# Minibinder replacements against a DNA methylase N-4/N-6 domain-containing protein

Target sequence: MNKAFEIEVIGMGNNITGYPGAFTPVVNKIILSVLNYESKVLHLFSGVSYIGDERVDIERPEATKREDIIKFIENDKRKWDFVILDPPYEIKQKSKLEEYGRASSVAADVILRRKLVDYFNKYTENILWLDMCAPMPKNFKRVKLWFLFPGGYHTIRVLSWLKRTSQEVFEFN

Starting binder sequence: EKMTLSDLIDRELALVTQKIAEQVKEALKEKFPDKDVDVKAEGNVIFIYFGGKFYIPPIENWND

Co-folded model of the target and the binder:
Amino acid sequence: MNKAFEIEVIGMGNNITGYPGAFTPVVNKIILSVLNYESKVLHLFSGVSYIGDERVDIERPEATKREDIIKFIENDKRKWDFVILDPPYEIKQKSKLEEYGRASSVAADVILRRKLVDYFNKYTENILWLDMCAPMPKNFKRVKLWFLFPGGYHTIRVLSWLKRTSQEVFEFN
Amino acid sequence: EKMTLSDLIDRELALVTQKIAEQVKEALKEKFPDKDVDVKAEGNVIFIYFGGKFYIPPIENWND
Repeated sequence: MNKAFEIEVIGMGNNITGYPGAFTPVVNKIILSVLNYESKVLHLFSGVSYIGDERVDIERPEATKREDIIKFIENDKRKWDFVILDPPYEIKQKSKLEEYGRASSVAADVILRRKLVDYFNKYTENILWLDMCAPMPKNFKRVKLWFLFPGGYHTIRVLSWLKRTSQEVFEFN
Repeated sequence: EKMTLSDLIDRELALVTQKIAEQVKEALKEKFPDKDVDVKAEGNVIFIYFGGKFYIPPIENWND
């Protein structure tokens, strides 16, 4: 039985940047409260954010690396205390909404997900993953979930803090 | 009786999902006492009714 992880509900606030999907001040505050200034931080799908020592985005000038995420992780061998990601929404499942569950394009794309999870397992101690589901990469455990409620009719987001397990492949309790 | 590993994983995920749903419901009622709130778990999905809208986040457990 998995025990000891925390849950918080919080209002997400408004996006003040004009860039769709950008972190709100509330989300920034949460993330910065988890990080410390000595952490080595990678931010994937970084958009307009300045959080992270390395920030990877395919198009934004605010990123430190403007390239495809797959190309980046194939070549990057550095160790990270934290990886932050807020993947783009799930385009492939948008036209086929049968039930209520959703996930980002990363969470829903098994090939992309496996590549990222393999990378996280080799190089990453902690993950801060913002998505429409609560993700669970292999060999990580939940530390905390924030359920982030927007105003209006938009969907909620879940921020997951995931930490590498010691070394057990099947930890379950 | 005999359960597969997949069955055991699914049952544990459902129990975790139910525990999360109970905590989310309590927290929403406390933080937003003037909103209509109901929260329940089904399998690995939490159904949240909050302020006239439904939200349906899945709780995942990936083997890959």

In the starting 64-residue design, the binder's first helix and second strand lay against a hydrophobic patch on the target that included Phe5, Ile7, Val9, Phe147 and Phe149. Its third strand ran along target Cys133 to Met136, and its tail reached target Arg113 and Arg114. All structures and effects on binding came from a prediction model's assessment of the interface, not from experiment.

Each round made replacements in the template, the best binder so far, which changed only when a variant improved on it.

Round 1. Glu12 to Trp, Tyr55 to Thr and Trp62 to Arg sent computed binding sharply down. The model could not place the variant reliably. In the template, Glu12 only grazed the target, whereas third-strand Tyr55 lay on target Phe149, Thr155 and Ile156, and Trp62 nestled among target Ala107, Arg113, Trp129 and Pro135 to Pro137. Losing those rings was a plausible cause.

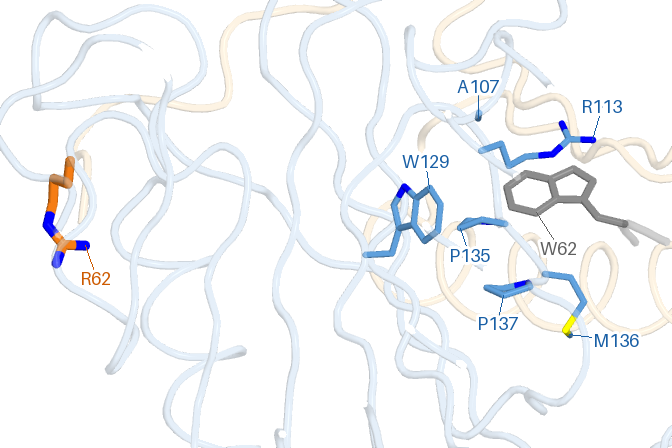
Trp62 to Arg, overlaid on the earlier pose near target Arg113, Trp129 and Pro135, with the old side chain gray, the new one orange and target residues blue. The close-ups each come from a single predicted structure, whose polar contacts are dashed; the discussion ignores those that don't recur across predictions.

Round 2. Leu28 to Met, Ile48 to Val and Glu60 to Met were predicted to be very harmful together. Helix residue 28 kept its partners, and second-strand Val48 added target Ile156. Met60 retained a backbone hydrogen bond to target Ala134 but lost the one to Arg142, along with its packing on target Cys133 to Pro135, suggesting a looser third strand.

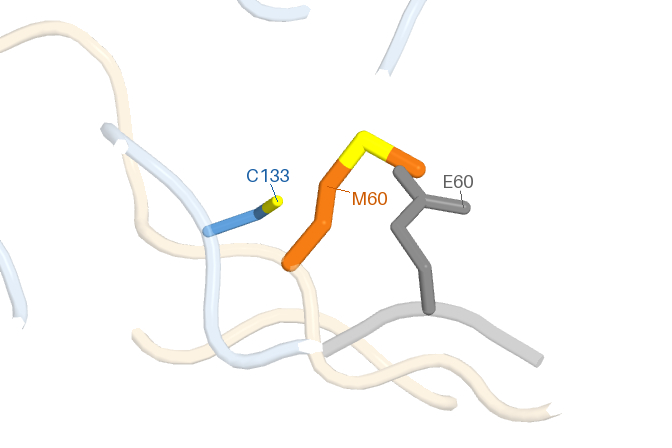
Glu60 to Met beside target Cys133, with the old binder overlaid on the new pose.

Round 3. With Leu28 to Phe, Glu60 to Lys and Trp62 to Phe, predicted affinity fell steeply. Phe28 kept leucine's partners, and Phe62 held most of tryptophan's but missed target Pro137. Lys60 lost its backbone hydrogen bonds to target Ala134 and Arg142, and its positive charge may have suited this arginine-bearing surface poorly.

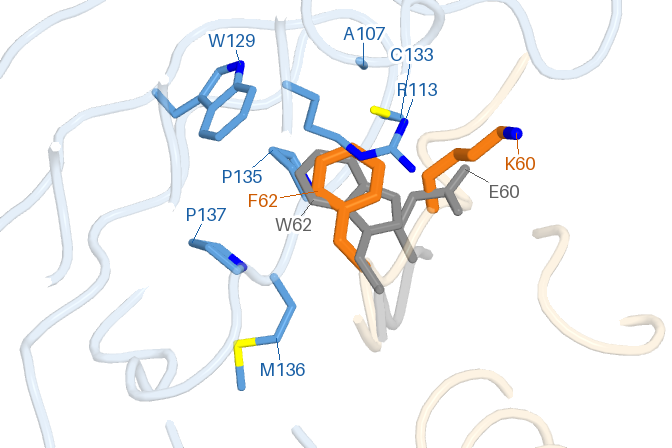
Trp62 to Phe and Glu60 to Lys, with target Arg113, Trp129, Cys133 and Pro135.

Round 4. Lys19 to Glu, in the first helix, was predicted to strengthen binding, and the variant became the template. Neither side chain made lasting contact with the target. Farther away, binder Glu60 gained a backbone hydrogen bond to target Met136, and binder Asn61 a hydrogen bond to target Arg142. The contacts did not show how reversing the charge caused this.

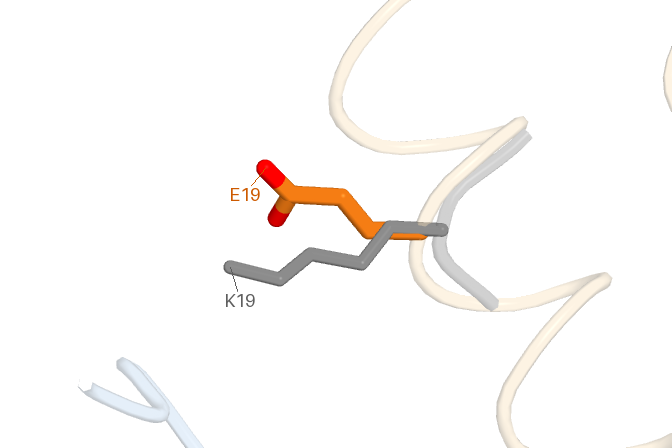
Lys19 to Glu, with no target residue close enough to draw.

Round 5. Val16 to Leu, Val45 to Ile and Trp62 to Asp made the design much less likely to bind, by the model. Helix residue 16 still touched target Phe5, and second-strand residue 45 stayed off the interface. Asp62 touched only target Met136, giving up tryptophan's pocket and its backbone hydrogen bonds to target Met136 and Lys138. A new salt bridge from binder Glu60 to target Arg113 evidently did not compensate.

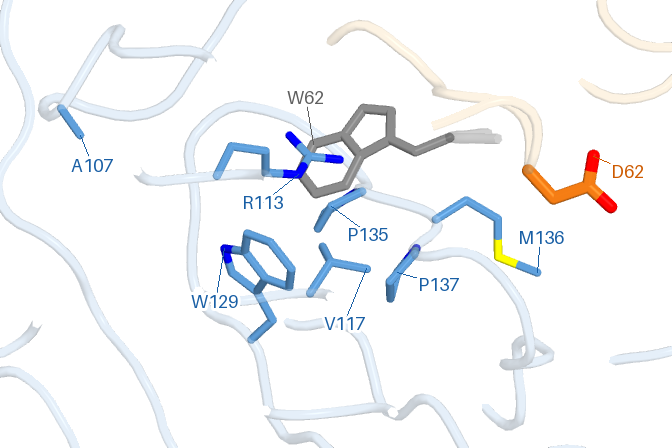
Trp62 to Asp, with target Ala107, Arg113, Val117, Trp129 and Pro137.

Round 6. Trp62 to Asp alone also weakened predicted binding greatly. Aspartate merely brushed target Met136 to Lys138, the binder shifted, and Glu60 lost its backbone bond to target Met136. This isolated position 62 as a likely anchor: a small, charged side chain could not cover the largely nonpolar pocket as the indole had.

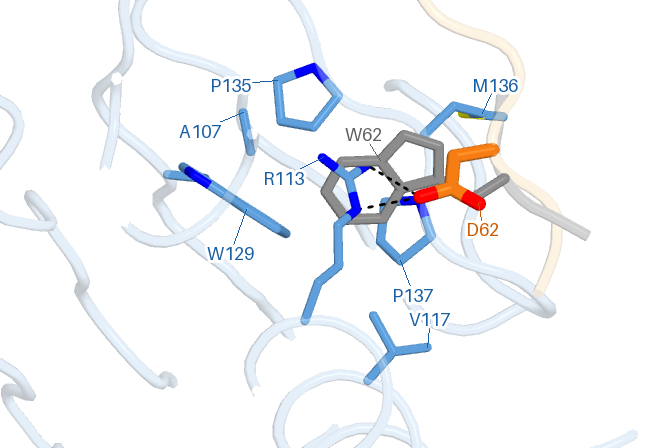
Trp62 to Asp, with target Trp129, Pro135, Met136 and Pro137.

Round 7. After Tyr55 to Val, computed binding went far down. Valine still touched target Ile156 but no longer reached Phe149 or Thr155, and binder Ile46 came off target Phe147. Hydrophobicity alone seemed insufficient here without the reach and flat face of the ring.

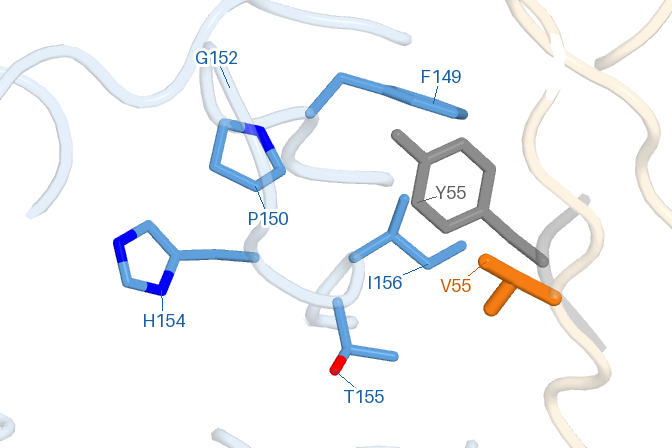
Tyr55 to Val, with target Phe149, Thr155 and Ile156.

Round 8. Gln23 to Asp, Lys53 to Asn and Asn63 to Pro left predicted affinity about level, so the template stayed. Helix residue Asp23 formed a salt bridge with target Lys3, while third-strand Asn53 kept target Tyr153 but lost the hydrogen bond to the Gly152 backbone. Tail residue 63 remained peripheral. The gain and loss may have cancelled, or both may have mattered little.

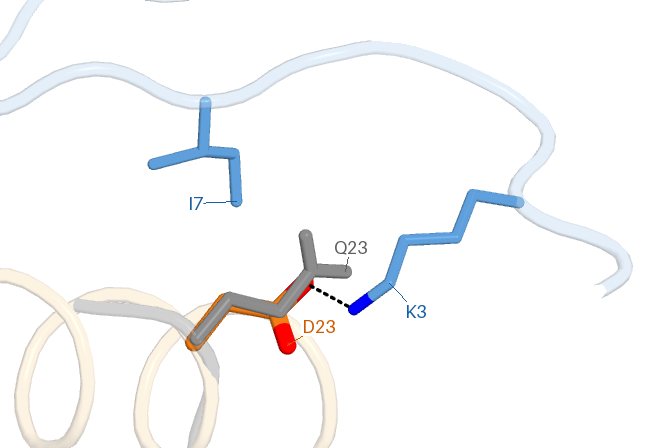
Gln23 to Asp, with target Lys3 and Ile7.

Round 9. Val24 to Arg, Phe54 to Tyr and Pro58 to Val were predicted to be severely harmful, and no dependable pose emerged. Helix residue Val24 had rested on target Phe147, probably a poor place for a long, charged side chain. In the third strand, Pro58 had touched target Cys133 and hydrogen-bonded to the Ala134 backbone, while Phe54 had no steady partner.

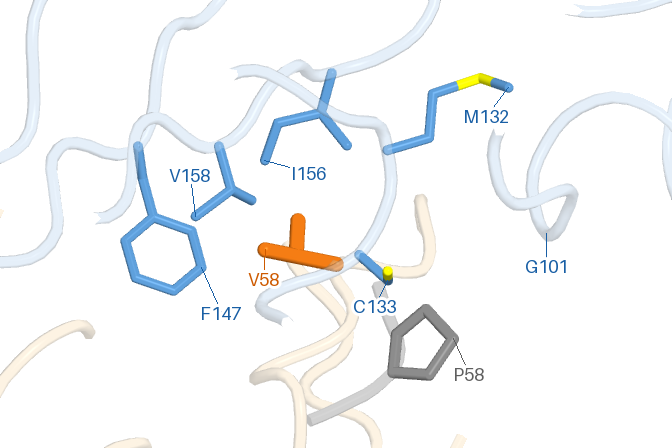
Pro58 to Val, overlaid on the earlier pose near target Met132, Cys133 and Phe147.

Round 10. Gln23 to Tyr, Val24 to Met and Lys53 to Asp brought a large fall in predicted affinity. Met24 spread from target Phe147 onto Val9 and Phe149, but binder Tyr55 lost Phe149, perhaps crowded out. Tyr23 lost target Lys3, and Asp53 let go of target Gly152 and Tyr153.

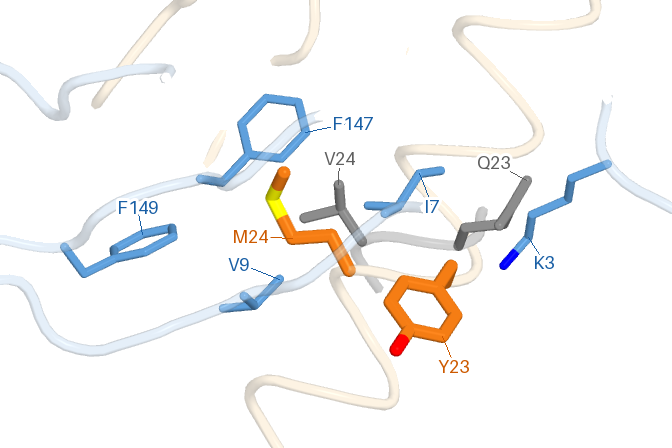
Val24 to Met and Gln23 to Tyr, with target Lys3, Ile7, Val9, Phe147 and Phe149.

Round 11. With Leu28 to Trp, Lys31 to Phe and Pro58 to Val, computed binding went down. The new helix rings reached further, Trp28 to target Ile156 and Phe31 to target Ile10 and Gly11. However, hydrogen bonds from position 31 to target Val9 and from position 58 to target Ala134 disappeared, and binder Tyr55 again left target Phe149. The added bulk apparently did not repay these losses.

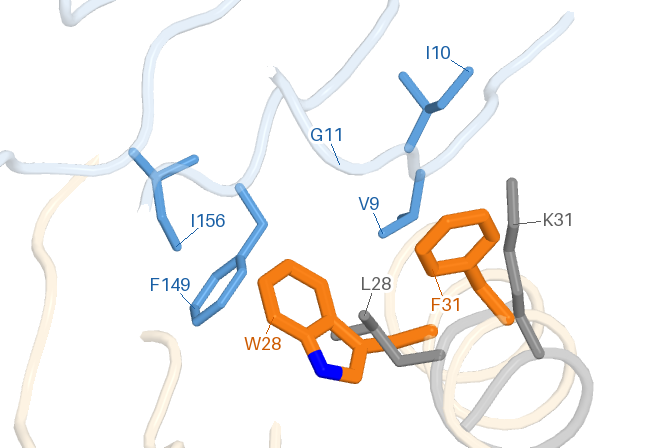
Lys31 to Phe and Leu28 to Trp, with target Val9, Ile10, Gly11, Phe149 and Ile156.

Round 12. Asn61 to Gly, in the third strand, was predicted to weaken binding substantially. Asparagine had rested on target Met136 and hydrogen-bonded to Arg142, while glycine only skimmed Met136. Neighbouring Trp62 also lost its backbone bond to target Lys138, so added flexibility may have compounded the loss of the amide.

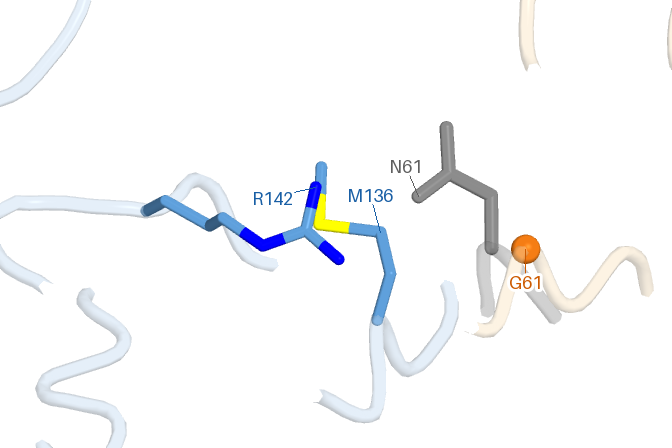
Asn61 to Gly, with target Met136 and Arg142.

Round 13. Phe54 to Val was predicted to be harmless but no improvement, and was not kept. Neither side chain engaged the target consistently, which probably explained the tolerance, although binder Ile46 and Glu60 lost some packing.

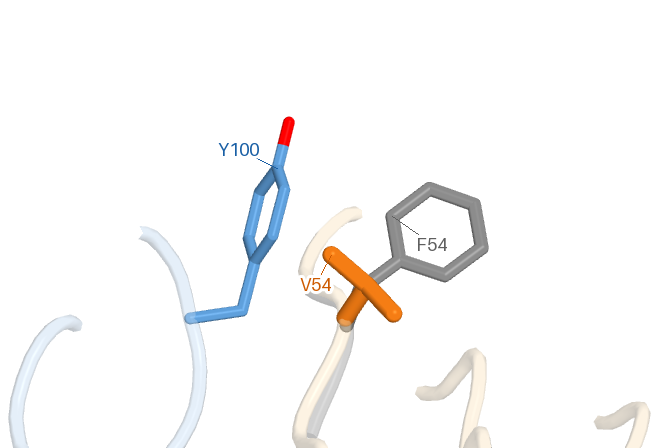
Phe54 to Val, with target Tyr100.

Round 14. Ile20 to Leu, in the first helix, made the design less likely to bind, by the model. Both isomers touched target Phe5, Ile7, Leu145 and Phe147, so the contacts did not explain the result. Isoleucine's branching may simply have fitted better.

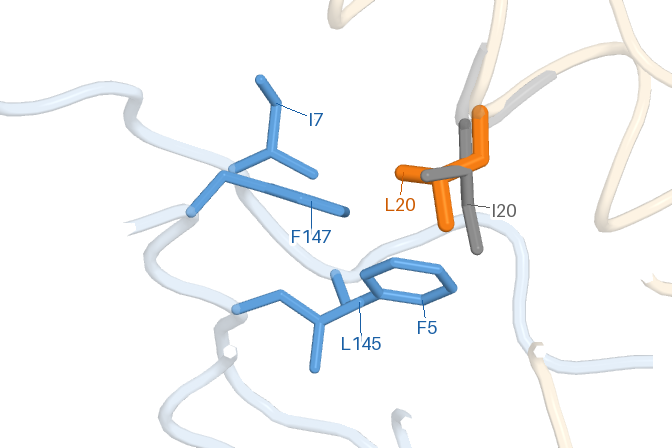
Ile20 to Leu, with target Phe5, Ile7, Leu145 and Phe147.

Round 15. Asn63 to Pro alone left computed binding essentially unchanged, and the template stood. Either residue only grazed target Lys138, suggesting that this tail position contributed little.

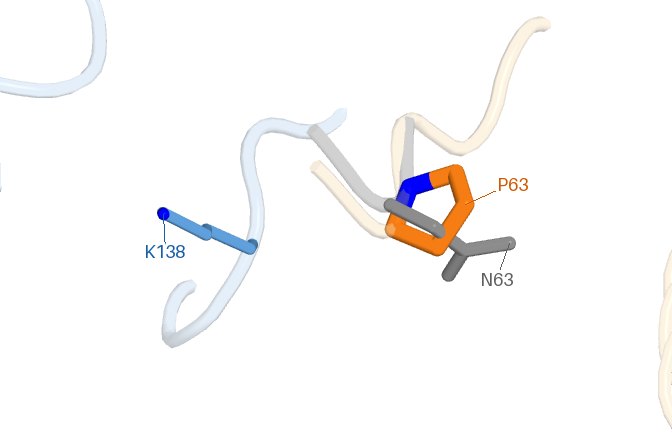
Asn63 to Pro, with target Lys138.

Round 16. On combining Leu28 to Phe, Lys31 to Asp and Asn61 to Leu, predicted affinity dropped heavily. Phe28 added target Ile156, but Asp31 lost the hydrogen bond to the target Val9 backbone, and nonpolar Leu61 touched target Arg142 without bonding to it. The binder shifted and Tyr55 left target Phe149. Any of the replacements could have contributed.

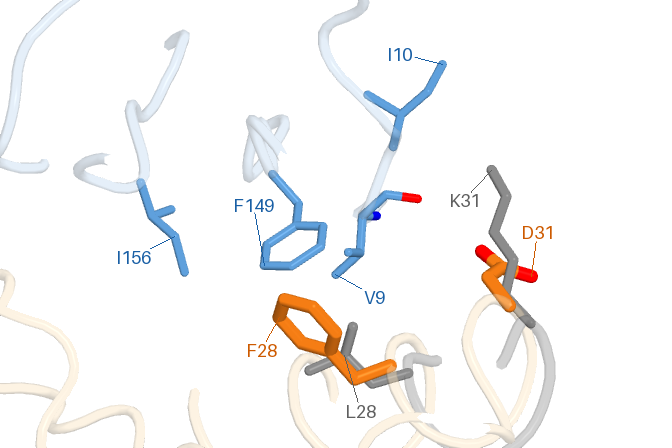
Leu28 to Phe and Lys31 to Asp, with target Val9, Ile10, Phe149 and Ile156.

Round 17. Val45 to Ile, Pro57 to Val and Glu60 to Ile sent computed binding up, and all entered the template. In the third strand, Pro57 had touched only target Ile156, whereas Val57 also reached Cys133, Phe147 and Val158. Ile60 preserved glutamate's backbone hydrogen bonds, and Ile45 stayed off the interface. Better hydrophobic filling and β-branched residues, which favor strands, were plausible reasons, though no replacement was tested alone.

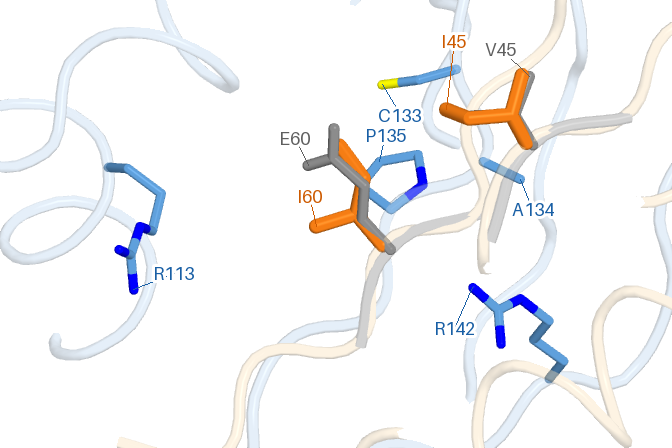
Glu60 to Ile and Val45 to Ile, with target Arg113, Cys133, Ala134, Pro135 and Arg142.

Round 18. Ile48 to Trp, Ile59 to Ala and Asp64 to Glu were predicted to be strongly harmful. Second-strand Trp48 added target Ile156, but binder Tyr55 lost target Phe149 and binder Val57 lost target Cys133, suggesting crowding. At the tail, Glu64 kept its charge yet lost the salt bridges to target Arg113 and Arg114. Position 59 remained marginal.

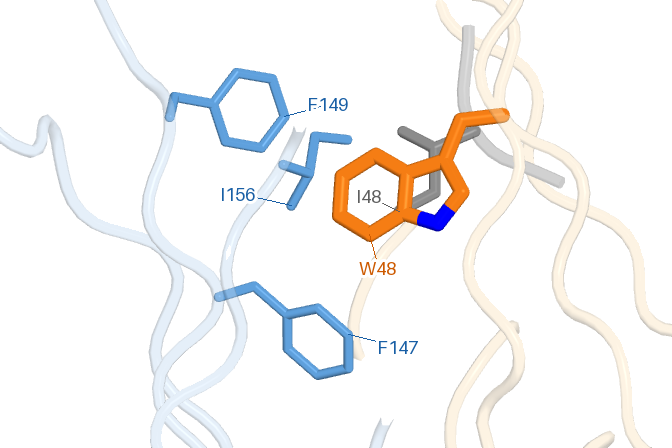
Ile48 to Trp, with target Phe147, Phe149 and Ile156.

The best design came from round 17 and carried Lys19 to Glu, Val45 to Ile, Pro57 to Val and Glu60 to Ile. It had a confidently modelled interface and was predicted to bind better than the start.

Final binder sequence: EKMTLSDLIDRELALVTQEIAEQVKEALKEKFPDKDVDVKAEGNIIFIYFGGKFYIVPIINWND

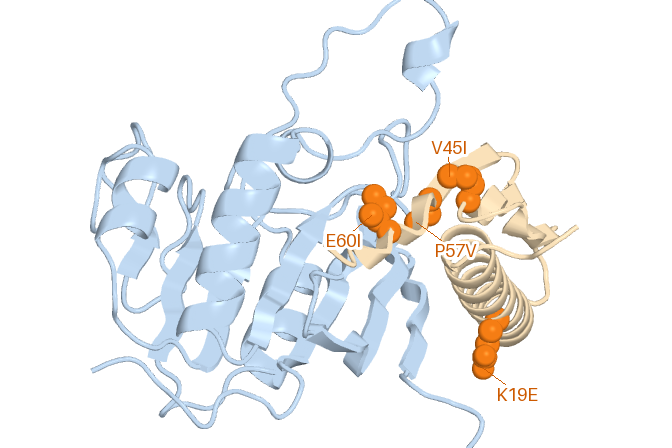
The final complex, with the target pale blue, the binder pale orange and side chains differing from the start as orange spheres.

The predictions favored a binder that covered the target's hydrophobic patch and paired its third strand with the target backbone from Ala134 to Lys138. Single replacements gave the firmest evidence, supporting Trp62 in the pocket by target Trp129, Tyr55 on target Phe149, Asn61 bonding to target Arg142, and Ile20 against target Phe5 and Phe147. Glu19 was preferred over lysine despite lying off the interface, while positions 54 and 63 tolerated change.

Combined replacements pointed more tentatively to β-branched hydrophobic residues at binder positions 57 and 60, and to keeping Lys31, Pro58 and Asp64. The model disfavored shrinking the side chains at 55, 61 or 62. Extra bulk at 24, 28 or 48 also appeared only in poorer variants, often as binder Tyr55 lost its hold on target Phe149.